A nanobody against gamma-glutamylcyclotransferase

The target is a gamma-glutamylcyclotransferase from Bacillota, or possibly one domain of it, with this sequence: MMKMKTKIYIAYGSNMDERQMAFRCPEAELLGTGLLEGWRLMFKGSKTGAYATIEKEKGLTVPILLWRISEKDEERLDRYEGFPSFYYKRTIQATRTGANDEDLGKTRGMVYIMHEERKLGVPSIHYLEVLAKAYEKFGFDEEILGEAYDYSDREPEKVPPESLPCLW

The binding site spans helices and loops, where many acidic side chains lie beside a few hydrophobic ones. The starting binder is this nanobody: EVQLVESGGGVVQPGGSLRLSCAASGFTVDKRNMYWYRQAAGIERELIASILRSGSTAYVDSVKGRFTISRDNSENTMYLQMNSLRAEDTGLYYCAAPAKVGDGYRRYWGQGTLVTVSS

In silico complex, binder last:
């Protein structure tokens, strides 16, 4: 029997909504929940909206879903995520979790990460509600979303220290 | 045990004001994110306002500028001040807060308080 090539996809944003994911990636299978240890959830984007991304940060975690996706599903996700101009891809380690956050072992999965030069911004309340519903469904700590919101609502210092760095 | 009790609903004319209260027990209101939802007849509950542990607030566009979420730690109560009320604001208003249950989190909900905006 010939097996189709698949990979593990790590979702921390709107693709944790199973209905949206089923529409976007018809062949995807939900494998379970997990954690990204050493990562910070945040929101970045343009003035028309901000969306979830992650960056390395010791001591923090991001709850996630693990999906098995086909090559066709990955192509659909690439278009949805605007790869490579808005998001780039990496393979990173996640910890699989079971009931009561039991450590079920490590796995590696593909994740979309927004380019780091993009600016912080706060998501719409509608986007935040999509994430919050997924967090409630899977028993994730919603304070991570609140901390991500607050982190992303930070403004750089308004006094222009940039005038000194622009001297290179 | 976590408990949330809403009050302050009633009948009001368009353009009027109401202040809803959400009295909390089992946690302090500045230690959790807290939310206001509303549910019109035949429609799912919708999130309309949030106040984060930090004090940051967010609103849906339809209430922004008219509704204000706040809290008073000394009374352990969250509030929703509703001004310039419209007929479409009619519905059941619920407060909600996440809290830890065993190894995970779930939201606790109040019973709801009815707001009717009619002439």
């Amino acid at each position: 029997m010939m097996k189709m090539k698949t990979k593990i996809y790590i979702a921390y944003g709107s693709n944790m909504d199973e209905r949206q994911m089923a529409f976007r990636c018809p062949e995807a299978e939900l494998l379970g929940t997990g954690l990204l240890e050493g990562w910070r959830l945040m929101f970045k984007g343009s003035k028309t909206g901000a969306y979830a991304t992650i960056e390395k940060e010791k001591g923090l975690t991001v709850p996630i879903l693990l999906w098995r996706i086909s090559e066709k599903d990955e192509e659909r996700l690439d278009r949805y995520e605007g790869f490579p101009s808005f998001y780039y891809k990496r393979t990173i380690q996640a910890t699989r979790t079971g009931a009561n956050d039991e450590d079920l072992g490590k796995t590696r999965g593909m994740v979309y990460i927004m380019h780091e030069e993009r600016k912080l911004g706060v998501p719409s309340i509608h986007y935040l509600e999509v994430l919050a519903k997924a967090y409630e469904k899977f028993g994730f700590d919603e304070e991570i979303l609140g901390e991500a919101y607050d982190y992303s609502d930070r403004e750089p210092e308004k006094v222009p220290p940039e005038s000194l760095p622009c001297l290179w | 045990e976590v408990q949330l009790v809403e009050s302050g609903g009633g009948v009001v004319q368009p353009g009027g004001s109401l202040r809803l209260s959400c009295a909390a027990s089992g946690f302090t209101v500045d230690k959790r994110n807290m939310y206001w939802y509303r549910q019109a007849a035949g429609i799912e509950r919708e999130l309309i306002a949030s106040i984060l542990r930090s004090g940051s607030t967010a609103y849906v566009d339809s209430v922004k500028g008219r509704f204000t979420i706040s809290r008073d730690n000394s009374e352990n109560t969250m509030y929703l001040q509703m001004n310039s009320l419209r007929a479409e604001d009619t519905g059941l208003y619920y407060c909600a807060a996440p809290a830890k249950v065993g190894d995970g989190y779930r939201r606790y909900w109040g019973q709801g308080t009815l707001v009717t905006v009619s002439s």

Residues are numbered sequentially along each chain, not by an antibody scheme. None of these binders has been made or assayed; all structures and binding effects are computed. Each variant is built on the current lead, initially the starting design, and compared with it.

The first mutation, p.Asn33Arg, replaces a CDR1 asparagine that hydrogen-bonds to the backbone of target Glu142. Once it is made, the binder is predicted to grip more loosely. The variant cannot be placed reliably, but arginine may be too bulky here, despite a charge that suits the acidic surface.

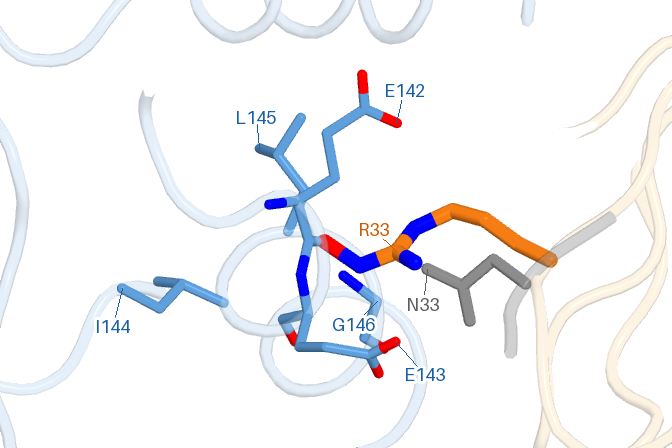
Binder p.Asn33Arg beside target residues Glu142 to Gly146, with the old side chain gray, the new one orange and the target blue. Throughout, dashed lines are the polar contacts of just the one model drawn; the text follows the consensus of the predictions, so the two can differ.

The next variant pairs p.Ser54Thr in CDR2 with p.Asp103Asn in CDR3. The serine hydrogen-bonds to target Asp150, and the aspartate rests against target Asn100. This variant shows poorer predicted binding. Its contacts are uncertain, and neither mutation can be blamed alone.

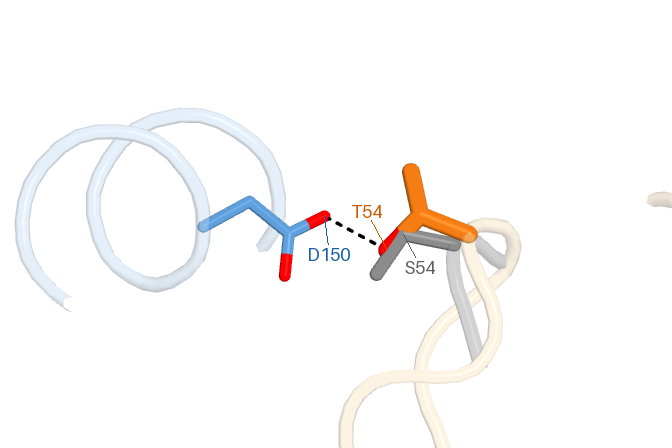
Binder p.Ser54Thr beside target Asp150.

In CDR3, p.Arg107Asp replaces an arginine that lies against target Glu136 and Glu142 and forms a salt bridge with the latter. If it is applied, binding is expected to go down. No dependable structure emerges, but a carboxylate would probably be repelled by these glutamates.

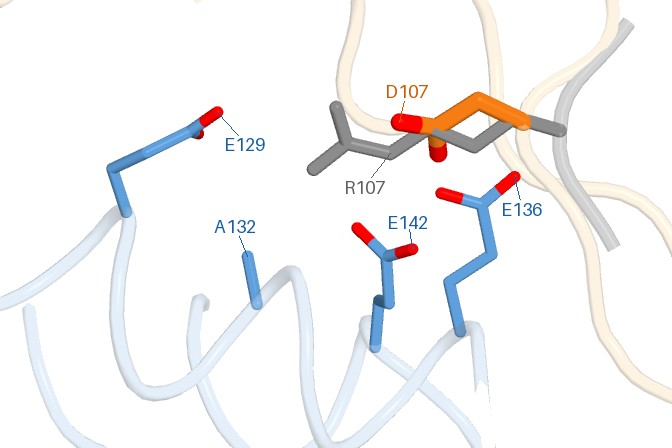
Binder p.Arg107Asp, overlaid on the earlier pose, with target Glu129, Glu136 and Glu142.

The mutation p.Arg107Leu exchanges the same salt-bridging arginine for a hydrophobic residue. The modelled grip is looser than the current lead's. The geometry is unresolved, but leucine is neutral, so losing the positive charge may be costly in itself.

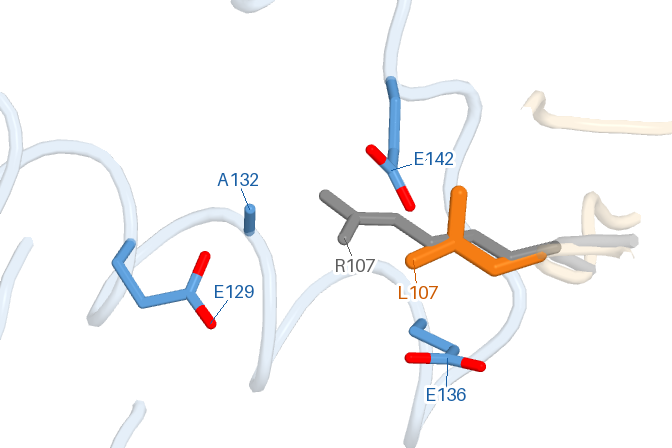
Binder p.Arg107Leu, overlaid on the earlier pose, with target Glu129, Glu136 and Glu142.

With p.Asn33Asp, the amide bonded to the backbone of target Glu142 becomes a similarly sized carboxylate. The variant shows poorer computed binding. Its placement is unsure, though aspartate's side chain cannot donate a hydrogen bond and may be repelled by nearby acids.

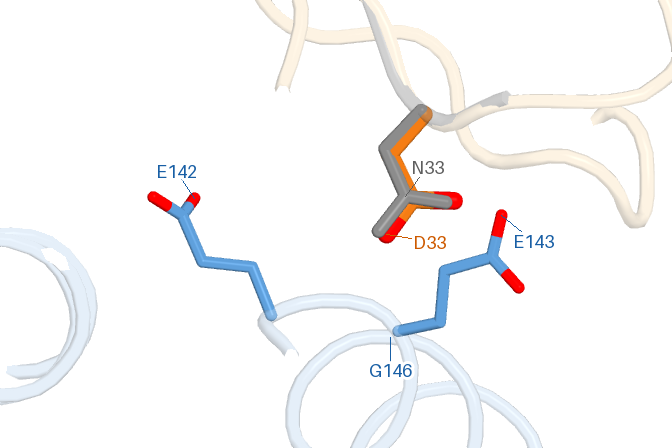
Binder p.Asn33Asp, overlaid on the earlier pose, with target Glu142, Glu143 and Gly146.

The mutation p.Arg107Tyr puts an aromatic ring where arginine meets target Glu136 and Glu142. If it is applied, predicted binding falls. The new contacts are unknown, but bulk and a hydroxyl apparently do not substitute for a positive charge.

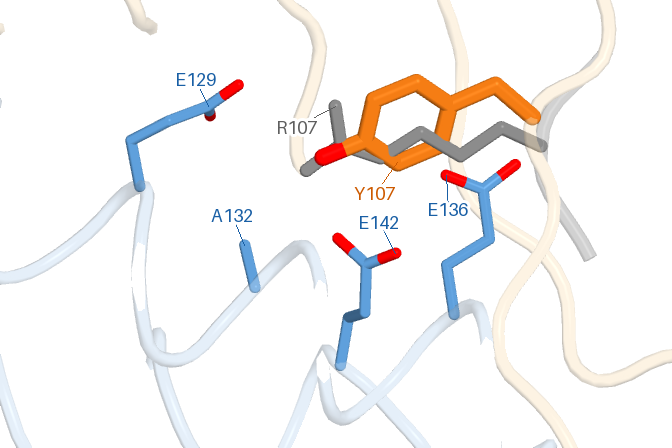
Binder p.Arg107Tyr, overlaid on the earlier pose, with target Glu129, Glu136 and Glu142.

In CDR2, p.Ser56Asp and p.Tyr59Thr come together. The serine touches target Tyr149 and hydrogen-bonds to Asp150, while the tyrosine grazes target Ile125. Once both are made, the binder is expected to hold less tightly. Repulsion from Asp150 is plausible, but the model is unreliable and the two effects are not separated.

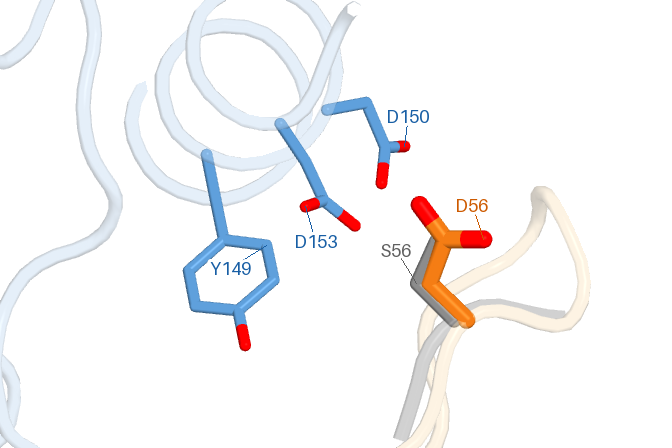
Binder p.Ser56Asp, overlaid on the earlier pose, with target Tyr149, Asp150 and Asp153.

The mutation p.Leu52Val shortens a CDR2 side chain seated against target Gly146 and Tyr149. The variant shows weaker predicted binding. No trustworthy arrangement is found; valine may be too short to fill the space over the glycine.

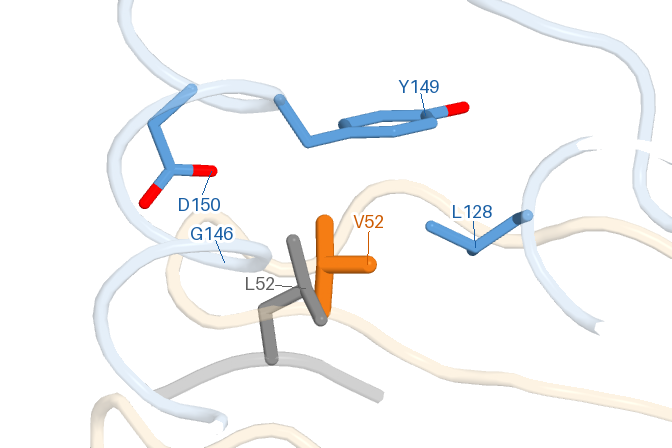
Binder p.Leu52Val with target Leu128, Gly146, Tyr149 and Asp150.

The mutation p.Tyr59Trp enlarges the CDR2 ring that brushes target Ile125. With it, computed binding goes down. The complex is poorly defined, and so marginal an original contact does not explain the loss.

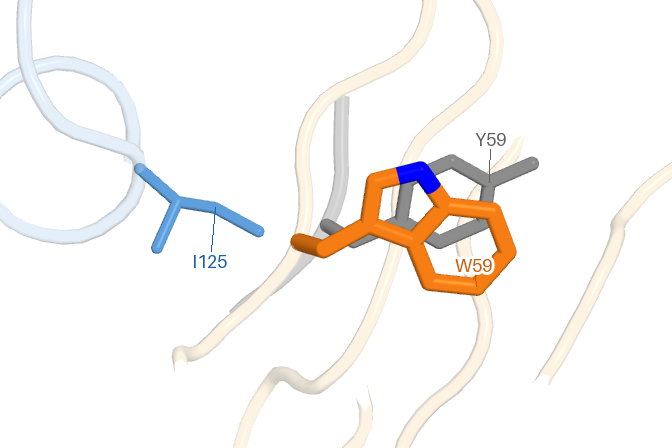
Binder p.Tyr59Trp beside target Ile125.

In CDR1, p.Arg32Tyr replaces an arginine that only just reaches target Glu143. Once it is made, the predicted grip loosens. The variant has no reliable placement, but positive charge near this acidic patch may help even without close contact.

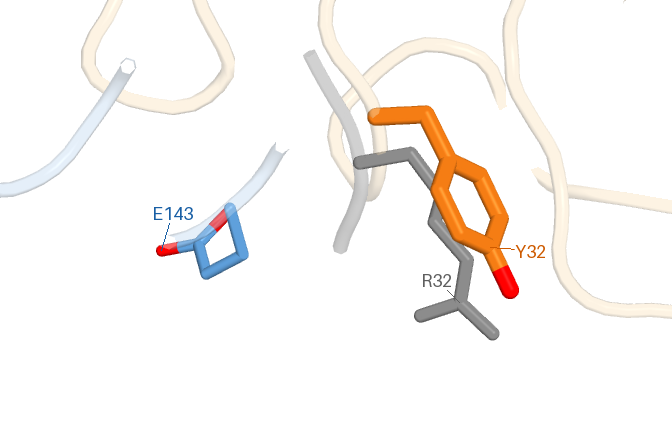
Binder p.Arg32Tyr beside target Glu143.

In CDR3, p.Gly104Lys adds a side chain where glycine skims target Gly139. The variant shows better predicted binding and replaces the starting design as the current lead. The lysine rests on Gly139 and forms a salt bridge with target Asp101, so the gain probably comes from reaching an acidic loop with a complementary charge.

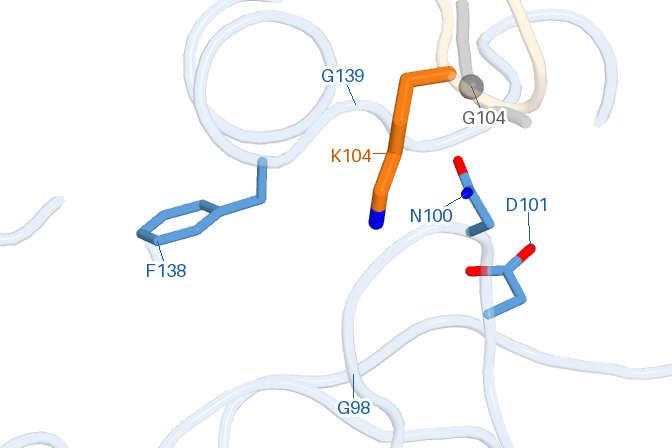
Binder p.Gly104Lys with target Asn100, Asp101, Phe138 and Gly139.

The mutation p.Asn33Gln adds one methylene to the side chain bonded to the backbone of target Glu142. If it is applied, predicted binding rises sharply, and the mutation is kept. Glutamine preserves that bond and lies against target Glu143, to which its own backbone also hydrogen-bonds. Elsewhere, binder Asp103 gains a hydrogen bond to the backbone of target Asn100, while binder Ser56 loses its packing against target Tyr149. Given the arginine and aspartate results, this position seems to suit a neutral amide with a little extra reach.

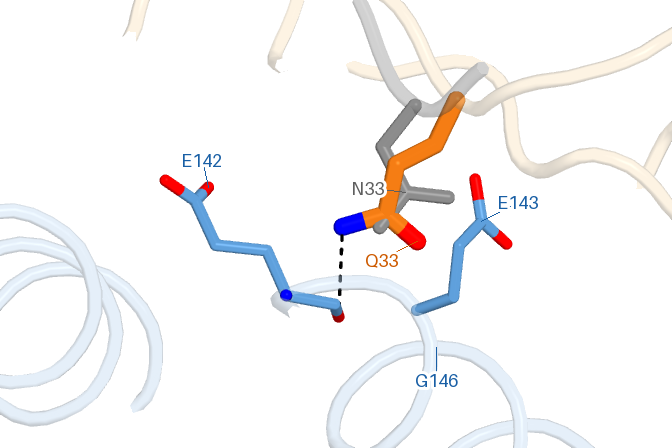
Binder p.Asn33Gln with target Glu142, Glu143 and Gly146.

In CDR3, p.Tyr105Asp replaces a tyrosine that leans on target Phe140 and Asp141 and shares a main-chain hydrogen bond with Gly139. Once it is made, the binder is predicted to grip about as tightly as the current lead, which is retained. The aspartate finds no steady partner, and binder residues 103 and 104 lose contact with target Asn100 and Gly139, respectively. However, binder Val101 now meets target Asp141, and binder Arg106 touches target Glu136 and hydrogen-bonds to its backbone. The loop appears to compensate by rearranging.

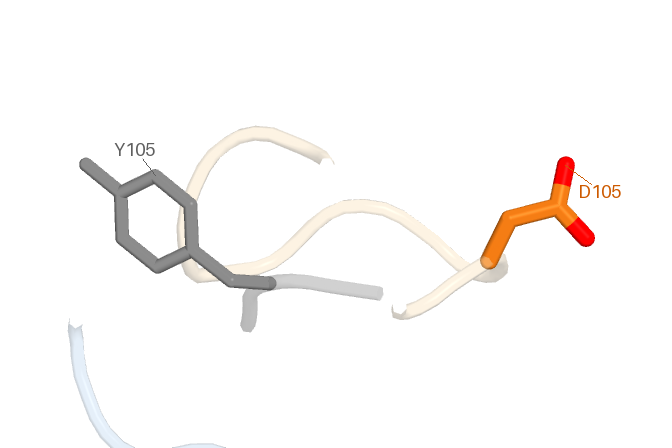
Binder p.Tyr105Asp, with the old binder overlaid on the new pose and no target residue near enough to draw.

The mutation p.Leu52Phe enlarges the CDR2 residue covering target Gly146 and Tyr149. The variant shows essentially unchanged predicted binding and is set aside. Phenylalanine covers the same pair. Binder Gln33 trades its contacts with target Glu143 for a hydrogen bond to the Gly146 backbone, binder Ser54 engages target Asp150 more fully, and binder Asp103 loses its bond to target Asn100. These shifts may cancel; the position seems to tolerate a larger hydrophobic residue better than a smaller one.

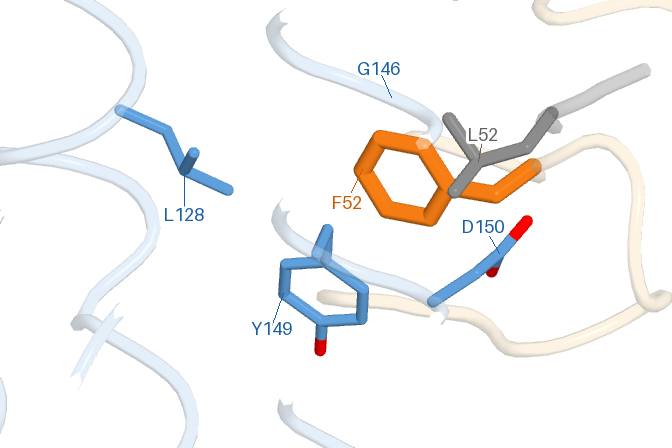
Binder p.Leu52Phe with target Leu128, Gly146, Tyr149 and Asp150.

Another variant combines p.Ala58Ile in CDR2 with p.Asp103Thr in CDR3. The alanine scarcely reaches target Ile125 and Tyr149. The aspartate touches target Asn100 and hydrogen-bonds to the backbones of Asn100 and Asp101, but sits near the latter's negative charge. If both are applied, computed binding goes up, and the pair is carried forward. Isoleucine now nestles against Ile125 and Tyr149, while threonine rests on Asp101 without the former hydrogen bonds. Fuller hydrophobic packing and relief of repulsion may each contribute, but neither is isolated.

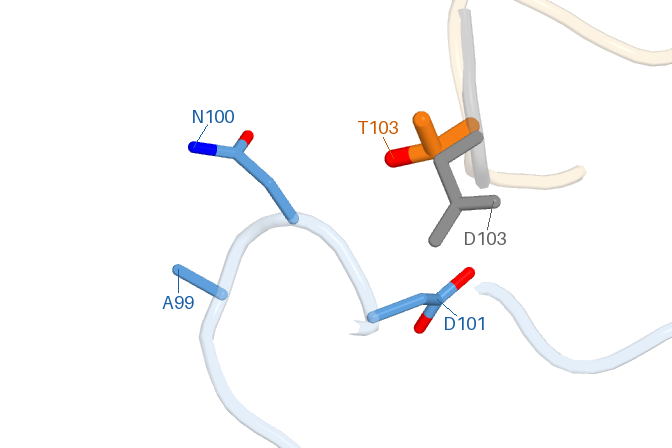
Binder p.Asp103Thr with target Ala99, Asn100 and Asp101.

The mutation p.Tyr59Ile replaces the ring that grazes target Ile125 with a branched aliphatic group. The modelled grip stays about the same, and the current lead stands. Isoleucine makes equally glancing contact, which suggests that this position supplies little direct packing.

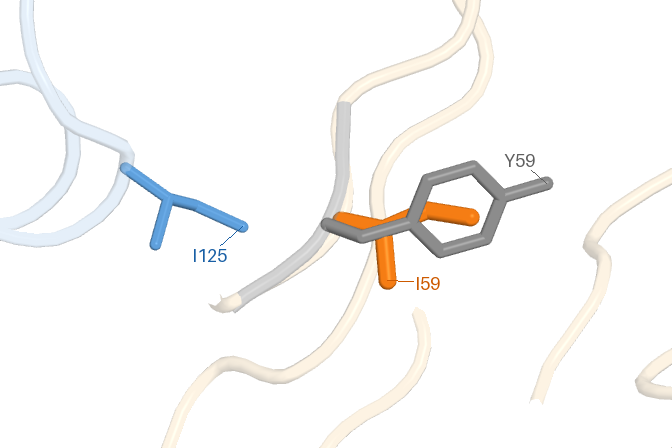
Binder p.Tyr59Ile beside target Ile125.

The best design overall carries p.Asn33Gln, p.Ala58Ile, p.Asp103Thr and p.Gly104Lys. It is predicted to bind far better than the start, with a confidently modelled interface. Its sequence is: EVQLVESGGGVVQPGGSLRLSCAASGFTVDKRQMYWYRQAAGIERELIASILRSGSTIYVDSVKGRFTISRDNSENTMYLQMNSLRAEDTGLYYCAAPAKVGTKYRRYWGQGTLVTVSS

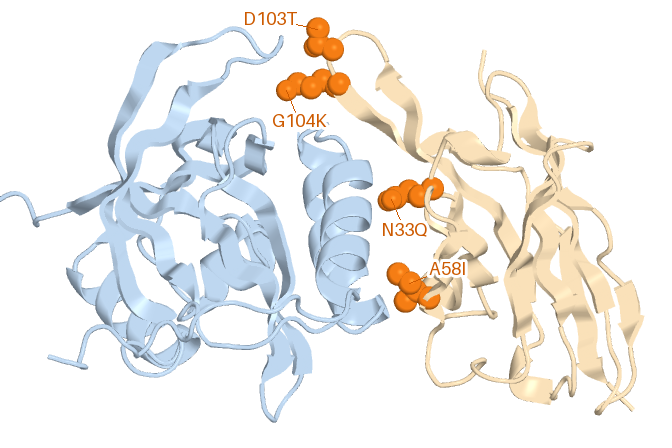
The final complex, with the target pale blue, the binder pale orange and side chains that differ from the start as orange spheres.

The predictions favor a binder that meets this target's acids with positive charges and hydrogen-bond donors. Binder Arg107 pairs with target Glu129 and Glu142, and likewise Lys104 with target Asp101 and Arg53 with target Glu143. Binder position 33 does best with glutamine, which engages the target backbone. The hydroxyls of binder Tyr35 and Tyr37 bond to target Glu142 and Glu129, respectively, and those of Ser54 and Ser56 to target Asp150.

Over target Ile125, Gly146 and Tyr149, the models favor hydrophobic side chains with enough reach: leucine or phenylalanine at binder position 52 and probably isoleucine at 58, alongside framework Leu47 and Val60. They disfavor replacing binder Arg107, shortening Leu52, placing either charge at 33, and introducing tyrosine at 32 or tryptophan at 59. Acidic residues at binder positions 56 and 103 also look unfavorable, although that evidence comes only from paired mutations.